# Editing a nanobody against a glutaredoxin domain-containing protein

The target was a glutaredoxin domain-containing protein from Pentapetalae: MVAESAVVVVGRRGCCMSHVAKRLLQGLGANPAVFEVDDKCEDDVLVELRAAELPVVFVGGRWLGGLDRIMASHITGELTPLLKQAGALWL

The starting nanobody, numbered sequentially along its chain, was: EVQLVESGGGLVQPGRSLTLSCAASGSIDDTYWMGWYRQAPGKQRELVAAIRKRNPIIADSVKGRFTISRDNAKNSIYLQMNSLRPEDTALYYCARSEESPFYPSYWGQGTQVTVSS

Co-folded model of the target and the binder:
């Protein structure tokens, strides 16, 4: 069962980089679910998600990384297959 | 093992508020992500809010309107839903996850929320 979204972005409230990540993924045909974390909780949520920084992206429930890793995966051609395998692209 | 039982759903007019409750038969202590999910007719089930310890994450679509909380003494979590809109109409599920709020291990049966004139 797909939990609810094949692509998830978790970002700090009011952060433009979360919006950049969302726009990039939408441009590839995905429909990311976006979640916000209050500044007060950021450090604790990072630990609890096992992430190094926000924004962080999950594909198919697997931690992919931040914006840099998304861009790198796109450049290497790895991102689109990952999105397809997770059911995020209906092509 | 854990059993999750949701309550508090109902039919309400737009702009009103509801509080959903989820009572657990097993532990939902600080080591677990607890979450509220919803599924509207014809749509995929989506995470609305999740909490671990005292640290919530909230879906962008409901920020400012919905608040998740937990009461460890009552082994329960809650979803306060304010300023309800017709698009919030869905079956709302409580769920428990161990490592990631995006892949729950245990689900409740769901409680229906209908927002309509």
């Amino acid at each position: 069962m797909v939990a609810e979204s094949a692509v998830v972005v978790v970002g700090r409230r009011g952060c433009c980089m979360s919006h950049v990540a969302k726009r990039l993924l939408q441009g590839l045909g995905a429909n990311p679910a976006v979640f916000e974390v209050d500044d007060k909780c950021e450090d604790d949520v990072l630990v609890e998600l096992r992430a190094a920084e926000l924004p962080v992206v999950f594909v198919g429930g697997r931690w992919l990384g931040g914006l840099d890793r998304i861009m790198a995966s796109h450049i290497t051609g790895e991102l689109t297959p990952l999105l397809k395998q997770a059911g995020a692209l209906w092509l | 093992e854990v059993q999750l039982v949701e309550s508090g759903g109902g039919l309400v007019q737009p702009g009103r508020s509801l509080t959903l409750s989820c009572a657990a038969s097993g532990s939902i202590d600080d080591t677990y992500w607890m979450g509220w999910y919803r599924q509207a007719p014809g749509k995929q089930r989506e995470l609305v809010a999740a909490i671990r310890k005292r640290n919530p994450i909230i879906a962008d679509s409901v920020k400012g309107r919905f608040t998740i909380s937990r009461d460890n003494a009552k082994n329960s979590i809650y979803l306060q839903m304010n300023s309800l809109r017709p698009e919030d109409t869905a079956l709302y599920y409580c769920a428990r996850s161990e490592e990631s709020p995006f892949y729950p291990s245990y689900w409740g049966q769901g409680t229906q929320v209908t927002v309509s004139s």

All structures and binding outcomes here are computed predictions, not measurements.

## Step 1: A59P

The verdict on A59P was a greatly impaired binder, by prediction. Binder Ala59, in CDR2, had rested against target Phe35, while its neighbors Ile58 and Asp60 made backbone hydrogen bonds to target Glu36 and Val34. The variant could not be placed reliably, perhaps because proline distorted this strand pairing. The starting design remained the incumbent.

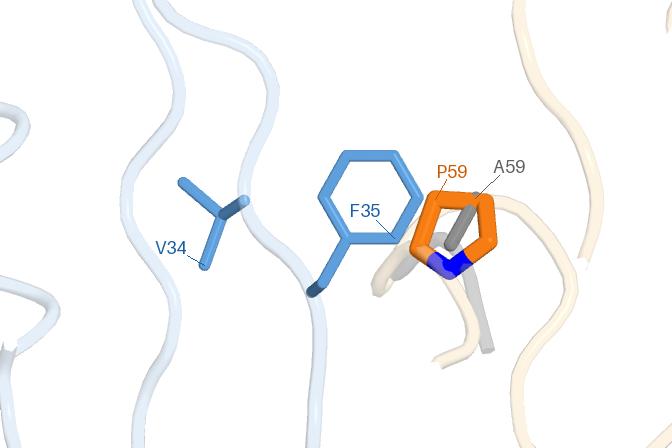
A59P beside target Val34 and Phe35, with the old side chain gray, the new one orange and target residues blue. In every panel, a dashed line is a polar contact in that particular model; some don't hold up in repeat predictions, and the text doesn't count them.

## Step 2: W33F

Following W33F, the binder was predicted to bind more weakly, and the edit was dropped. Trp33, in the binder's CDR1, had lain against Glu48 and Leu49 on a target helix. Phenylalanine gave no dependable binding arrangement; its smaller ring may have covered that surface less well.

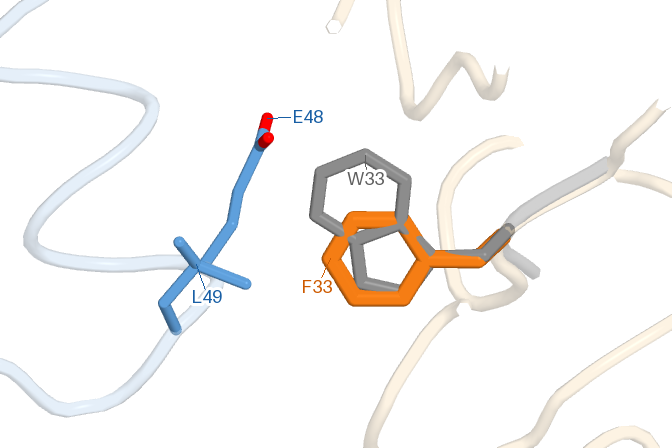
W33F beside target Glu48 and Leu49.

## Step 3: P56R/I58F

With P56R/I58F in place, the binder fell far below the incumbent in predicted binding. In its CDR2, Pro56 had only grazed target Glu36 and Cys41, while Ile58 paired with the Glu36 backbone. The new complex was too uncertain to interpret. Removing a rigid proline or adding a bulky ring could have disturbed the pairing, and neither edit was kept.

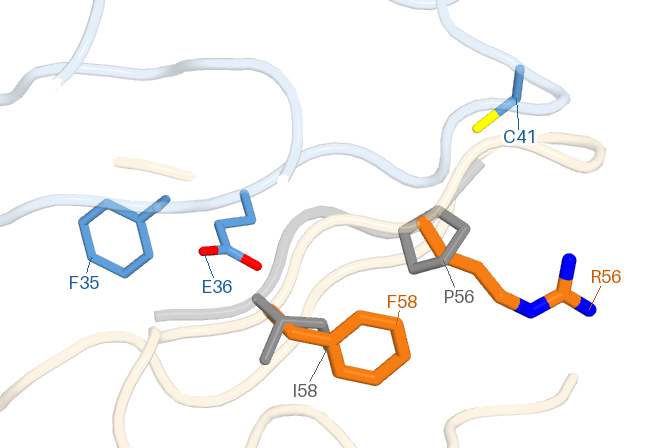
P56R/I58F near target Phe35, Glu36 and Cys41.

## Step 4: R52H/F102P

Assessed for binding, R52H/F102P was predicted to hold the target much less strongly than the incumbent, and was discarded. Binder Arg52 in CDR2 had touched target Glu48, and binder Phe102 in CDR3 had nestled against target Val8, Phe35 and Phe58. No reliable placement emerged. Taking the aromatic ring off that hydrophobic patch was a plausible cost, but the edits were not separated.

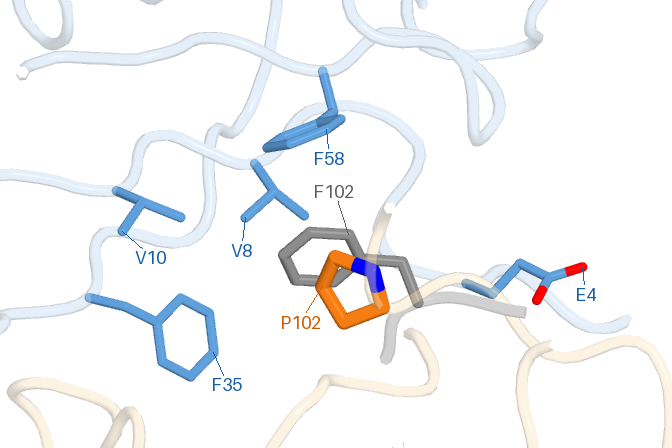
F102P with target Glu4, Val8, Val10, Phe35 and Phe58.

## Step 5: R52V

For R52V, computed binding was stronger than the incumbent's, and the edit was carried forward. Like arginine, valine touched target Glu48, but binder Lys53 now formed a salt bridge to that glutamate, and binder Ile57 reached target Phe35. A compact side chain may have made room for the lysine. In exchange, the binder lost Asn55's hydrogen bond to target Glu48, Glu99's salt bridge to target Arg50 and Pro101's contact with target Leu49.

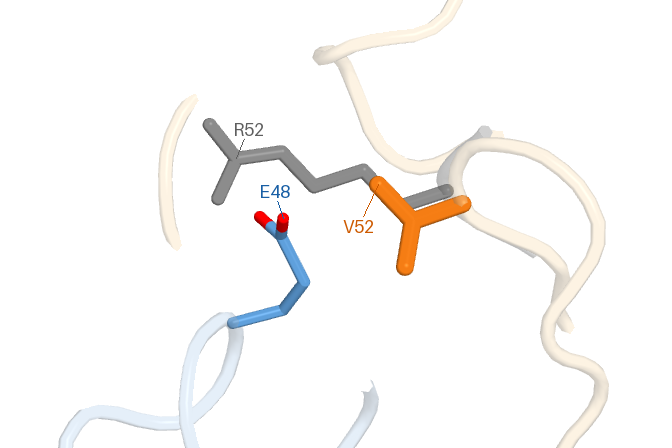
R52V beside target Glu48.

## Step 6: V52A/F102L

V52A/F102L sharply weakened predicted binding and was rejected. Binder Val52 had met target Glu48, and binder Phe102 had covered target Val8, Phe35 and Phe58; the replacements yielded no trustworthy complex. Both were smaller but still nonpolar, suggesting that size or shape mattered at one or both positions.

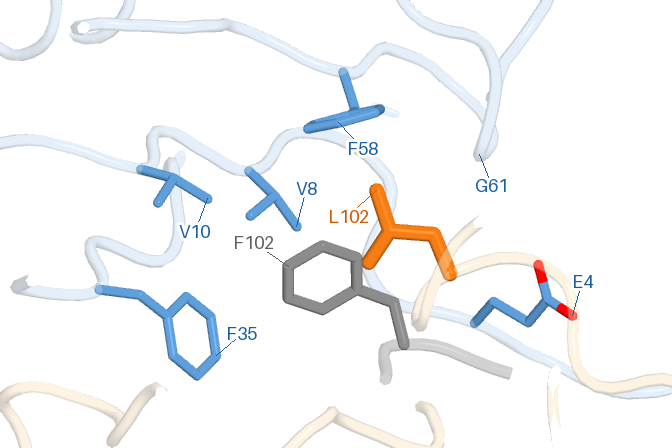
F102L with target Glu4, Val8, Val10, Phe35, Phe58 and Gly61.

## Step 7: K53L/P104G

The predicted verdict on K53L/P104G was a severely impaired binder, so the incumbent stood. Leucine removed the charge that had paired binder Lys53 with target Glu48. Binder Pro104 had no consistent target contact, although glycine there might have loosened CDR3. The variant's position on the target was unresolved, and either edit could have been responsible.

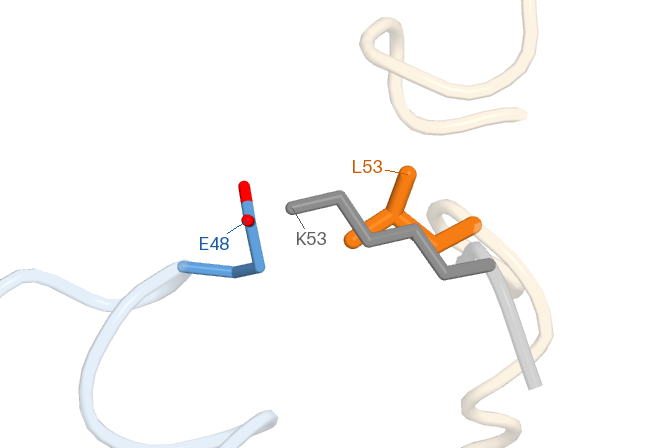
K53L beside target Glu48.

## Step 8: T31K

Following T31K, the binder was expected to bind about as strongly as before. Its CDR1 residue Thr31 had only brushed target Glu48, and lysine found no lasting partner, although binder Arg45 gained contact with target Ala3. Position 31 seemed too peripheral for the added charge to help, and the edit was not kept.

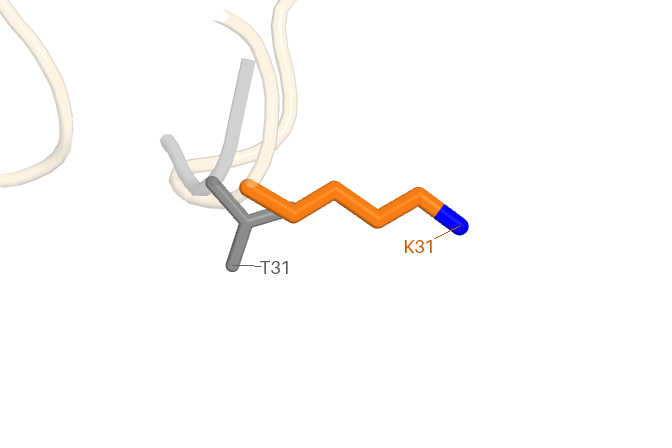
T31K, with no target residue close enough to be drawn.

## Step 9: P56Y

With P56Y in place, the binder underperformed the incumbent in modeled binding. Binder Pro56 had skimmed target Glu36, Val37, Cys41 and Val45, whereas tyrosine leaned on target Asp38. Binder Pro101 and Tyr103 gained contacts with target Leu49 and Gly60, but binder Ile57 and Ile58 lost their packing against target Val45 and Glu36. Those CDR2 losses may have outweighed the gains, and proline stayed.

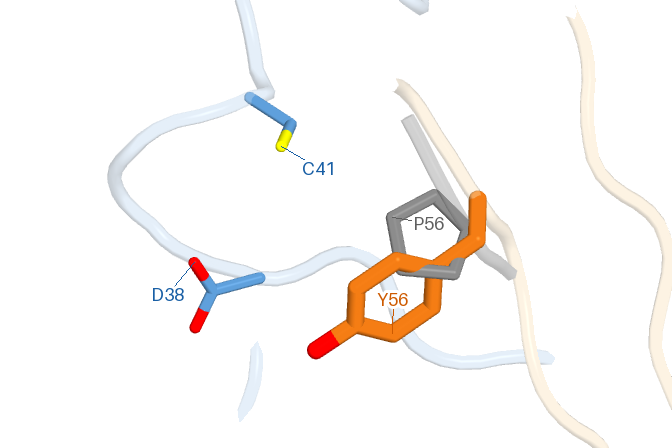
P56Y near target Asp38 and Cys41.

## Step 10: K53R

Assessed for binding, K53R was predicted to hold the target about as strongly as the incumbent. Arginine preserved the salt bridge to target Glu48, suggesting that either positive side chain could serve. Binder Pro101 gained contact with target Leu49, while binder Asn55 and Ile57 lost target Val45 and Phe35, respectively. Lysine was retained.

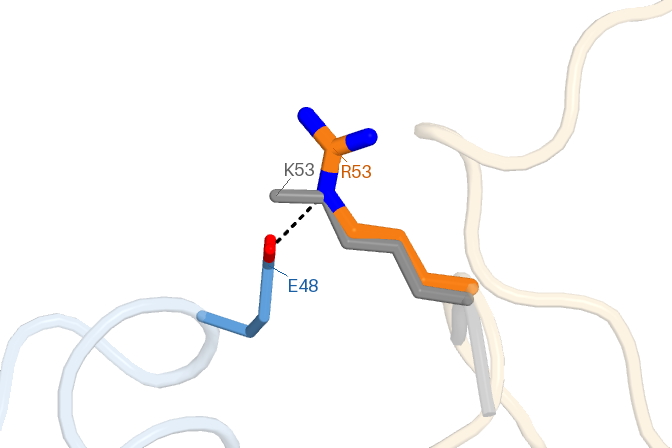
K53R beside target Glu48.

## Step 11: N55L/Y103Q

For N55L/Y103Q, computed binding exceeded the incumbent's, and both edits were adopted. Binder Leu55 touched target Cys41, Asp44 and Val45, as asparagine had. In CDR3, Tyr103 had contacted target Glu4 and Gly61, hydrogen bonding to the latter's backbone; glutamine instead touched target Gly60 and bonded to its backbone.

The binder also shifted. Its Lys53, Ser100 and Pro101 gained packing against target Glu48, Gly61 and Leu49, respectively, while its Ile57, Ile58 and Phe102 lost packing against target Val45, Glu36 and Phe35. Neither edit could be credited alone.

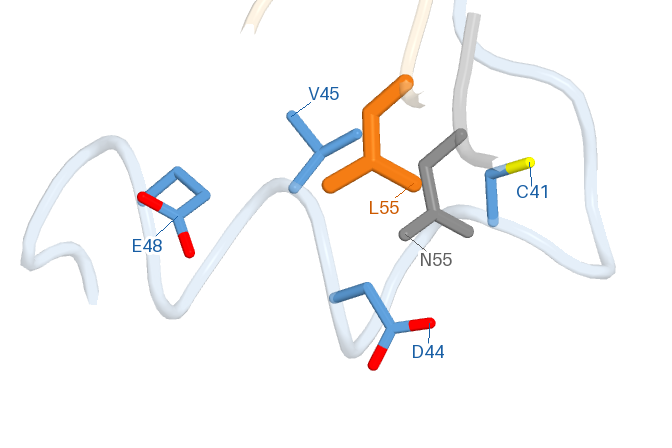
N55L with target Cys41, Asp44, Val45 and Glu48.

## Step 12: K53Y/P101T

K53Y/P101T greatly weakened predicted binding and was set aside. Binder Lys53 had formed the salt bridge with target Glu48, and binder Pro101 had sat against target Leu49 and Phe58. No convincing complex remained. Lost charge pairing and a more polar, more flexible CDR3 could both have contributed.

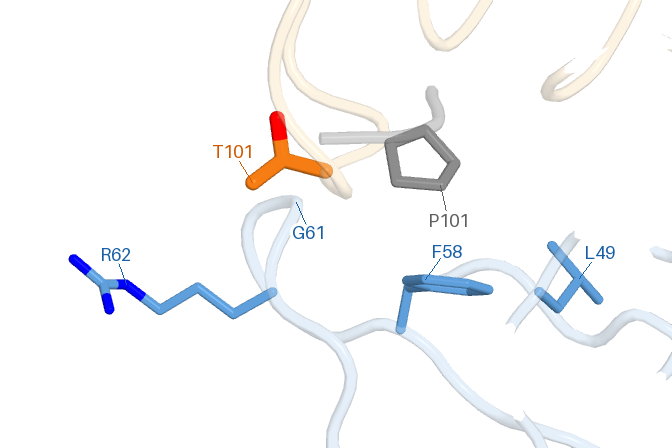
P101T with target Leu49, Phe58, Gly61 and Arg62.

## Step 13: S100R

The predicted verdict on S100R was an improved binder, which became the incumbent. Ser100 in its CDR3 had touched target Gly61; arginine kept that contact and extended to target Arg62. This brought two positive charges close together, but the longer side chain's extra packing apparently outweighed any repulsion.

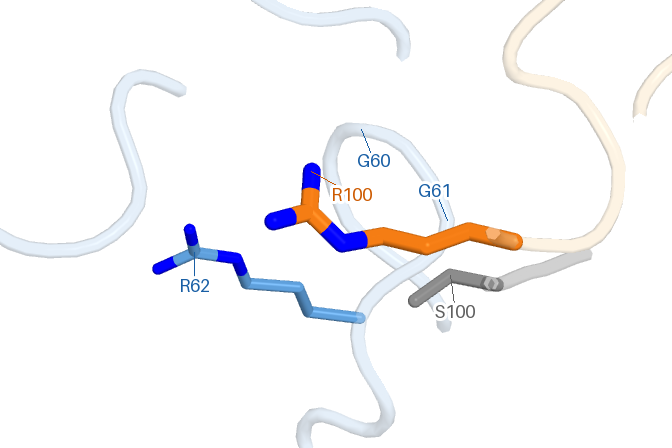
S100R beside target Gly60, Gly61 and Arg62.

## Step 14: L55N/I58H

Following L55N/I58H, the binder was predicted to bind more strongly, and both edits were kept. Its restored Asn55 touched target Cys41 and Val45 but lacked leucine's contact with Asp44. Binder His58 maintained isoleucine's backbone hydrogen bond to target Glu36. These contacts did not explain the gain, although more polar side chains might have suited this acidic neighborhood.

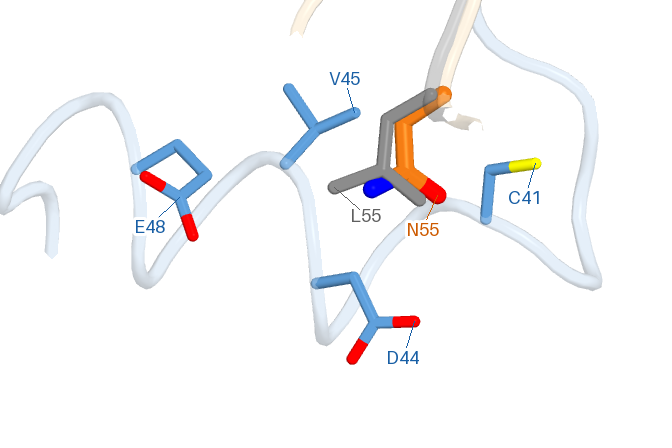
L55N with target Cys41, Asp44, Val45 and Glu48.

## Step 15: K53Y

With K53Y in place, the binder trailed the incumbent in predicted binding, so lysine stayed. Tyrosine still lay against target Glu48 but could not form the salt bridge, and binder Arg100 lost a hydrogen bond to the target's Gly60 backbone. Together with the tolerated K53R, this suggested that positive charge mattered at position 53.

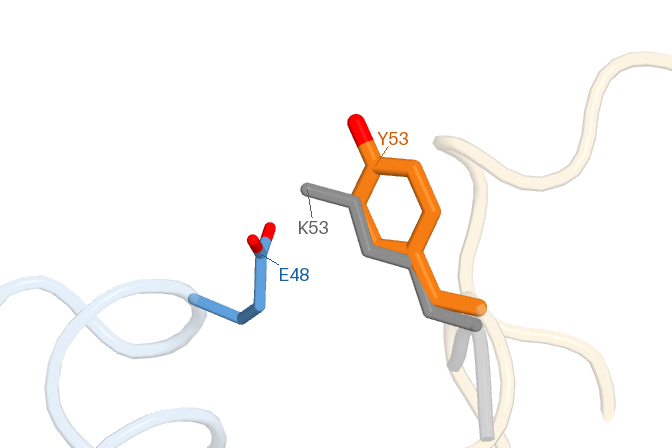
K53Y beside target Glu48.

## Step 16: R100H/Q103T

Assessed for binding, R100H/Q103T was predicted to hold the target less strongly than the incumbent, and was dropped. Binder Arg100 had touched target Gly61 and Arg62 and bonded to the Gly60 backbone; histidine touched target Phe58 and Gly61, bonding to the Gly61 backbone. Binder Gln103 had rested on target Gly60, whereas threonine scarcely reached Gly61.

The binder moved, bringing its Trp33, Gln44 and Ile57 against target Glu48, Ala3 and Val45. However, its Pro101 left target Leu49 and Phe58, and its Phe102 left Leu49, plausibly a costly loss of hydrophobic packing.

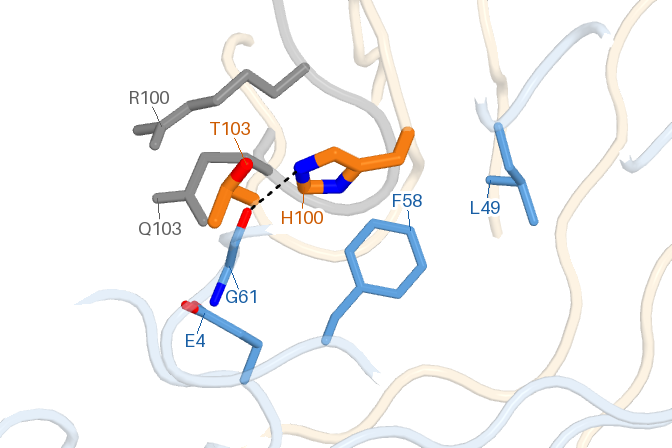
R100H/Q103T near target Glu4, Leu49, Phe58 and Gly61, with the old binder laid onto the new pose.

## The final design

The best design came from step 14 and was predicted to bind far better than the start. It carried R52V/I58H/S100R/Y103Q: EVQLVESGGGLVQPGRSLTLSCAASGSIDDTYWMGWYRQAPGKQRELVAAIVKRNPIHADSVKGRFTISRDNAKNSIYLQMNSLRPEDTALYYCARSEERPFQPSYWGQGTQVTVSS

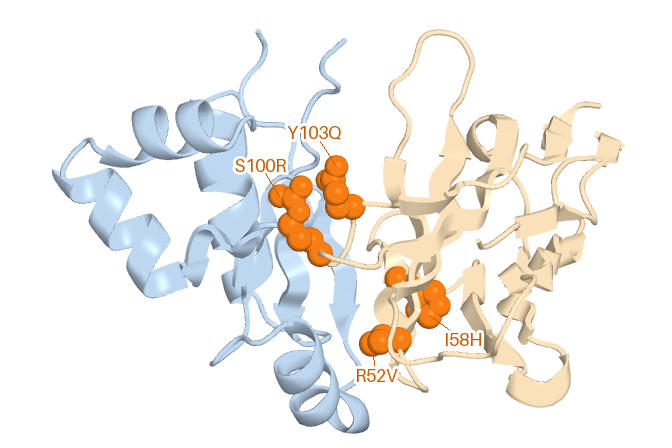
The whole final complex, with the target pale blue, the binder pale orange and side chains that differ from the start as orange spheres.

## What this target wants from a binder

Along the target strand from Val34 to Glu36, the predictions favored backbone pairing through binder His58 and Asp60. The binder's nonpolar Leu47, Ile57 and Ala59 met target Phe35, and its Lys63 formed a salt bridge with target Glu36.

At the target helix, they favored a large aromatic at binder position 33 against Leu49, with valine at 52 and lysine or arginine at 53 against Glu48. In CDR3, they favored Pro101 and Phe102 over the target's hydrophobic Val8, Val10, Leu49 and Phe58, flanked by the long, polar Arg100 and Gln103 at the target's Gly60–Gly61 loop.

The predictions argued against proline at binder position 59, a smaller ring at 33, tyrosine at 56 and losing the charge at 53. Replacing binder Pro101, Phe102 or Pro104 also looked risky, although that evidence came only from paired edits.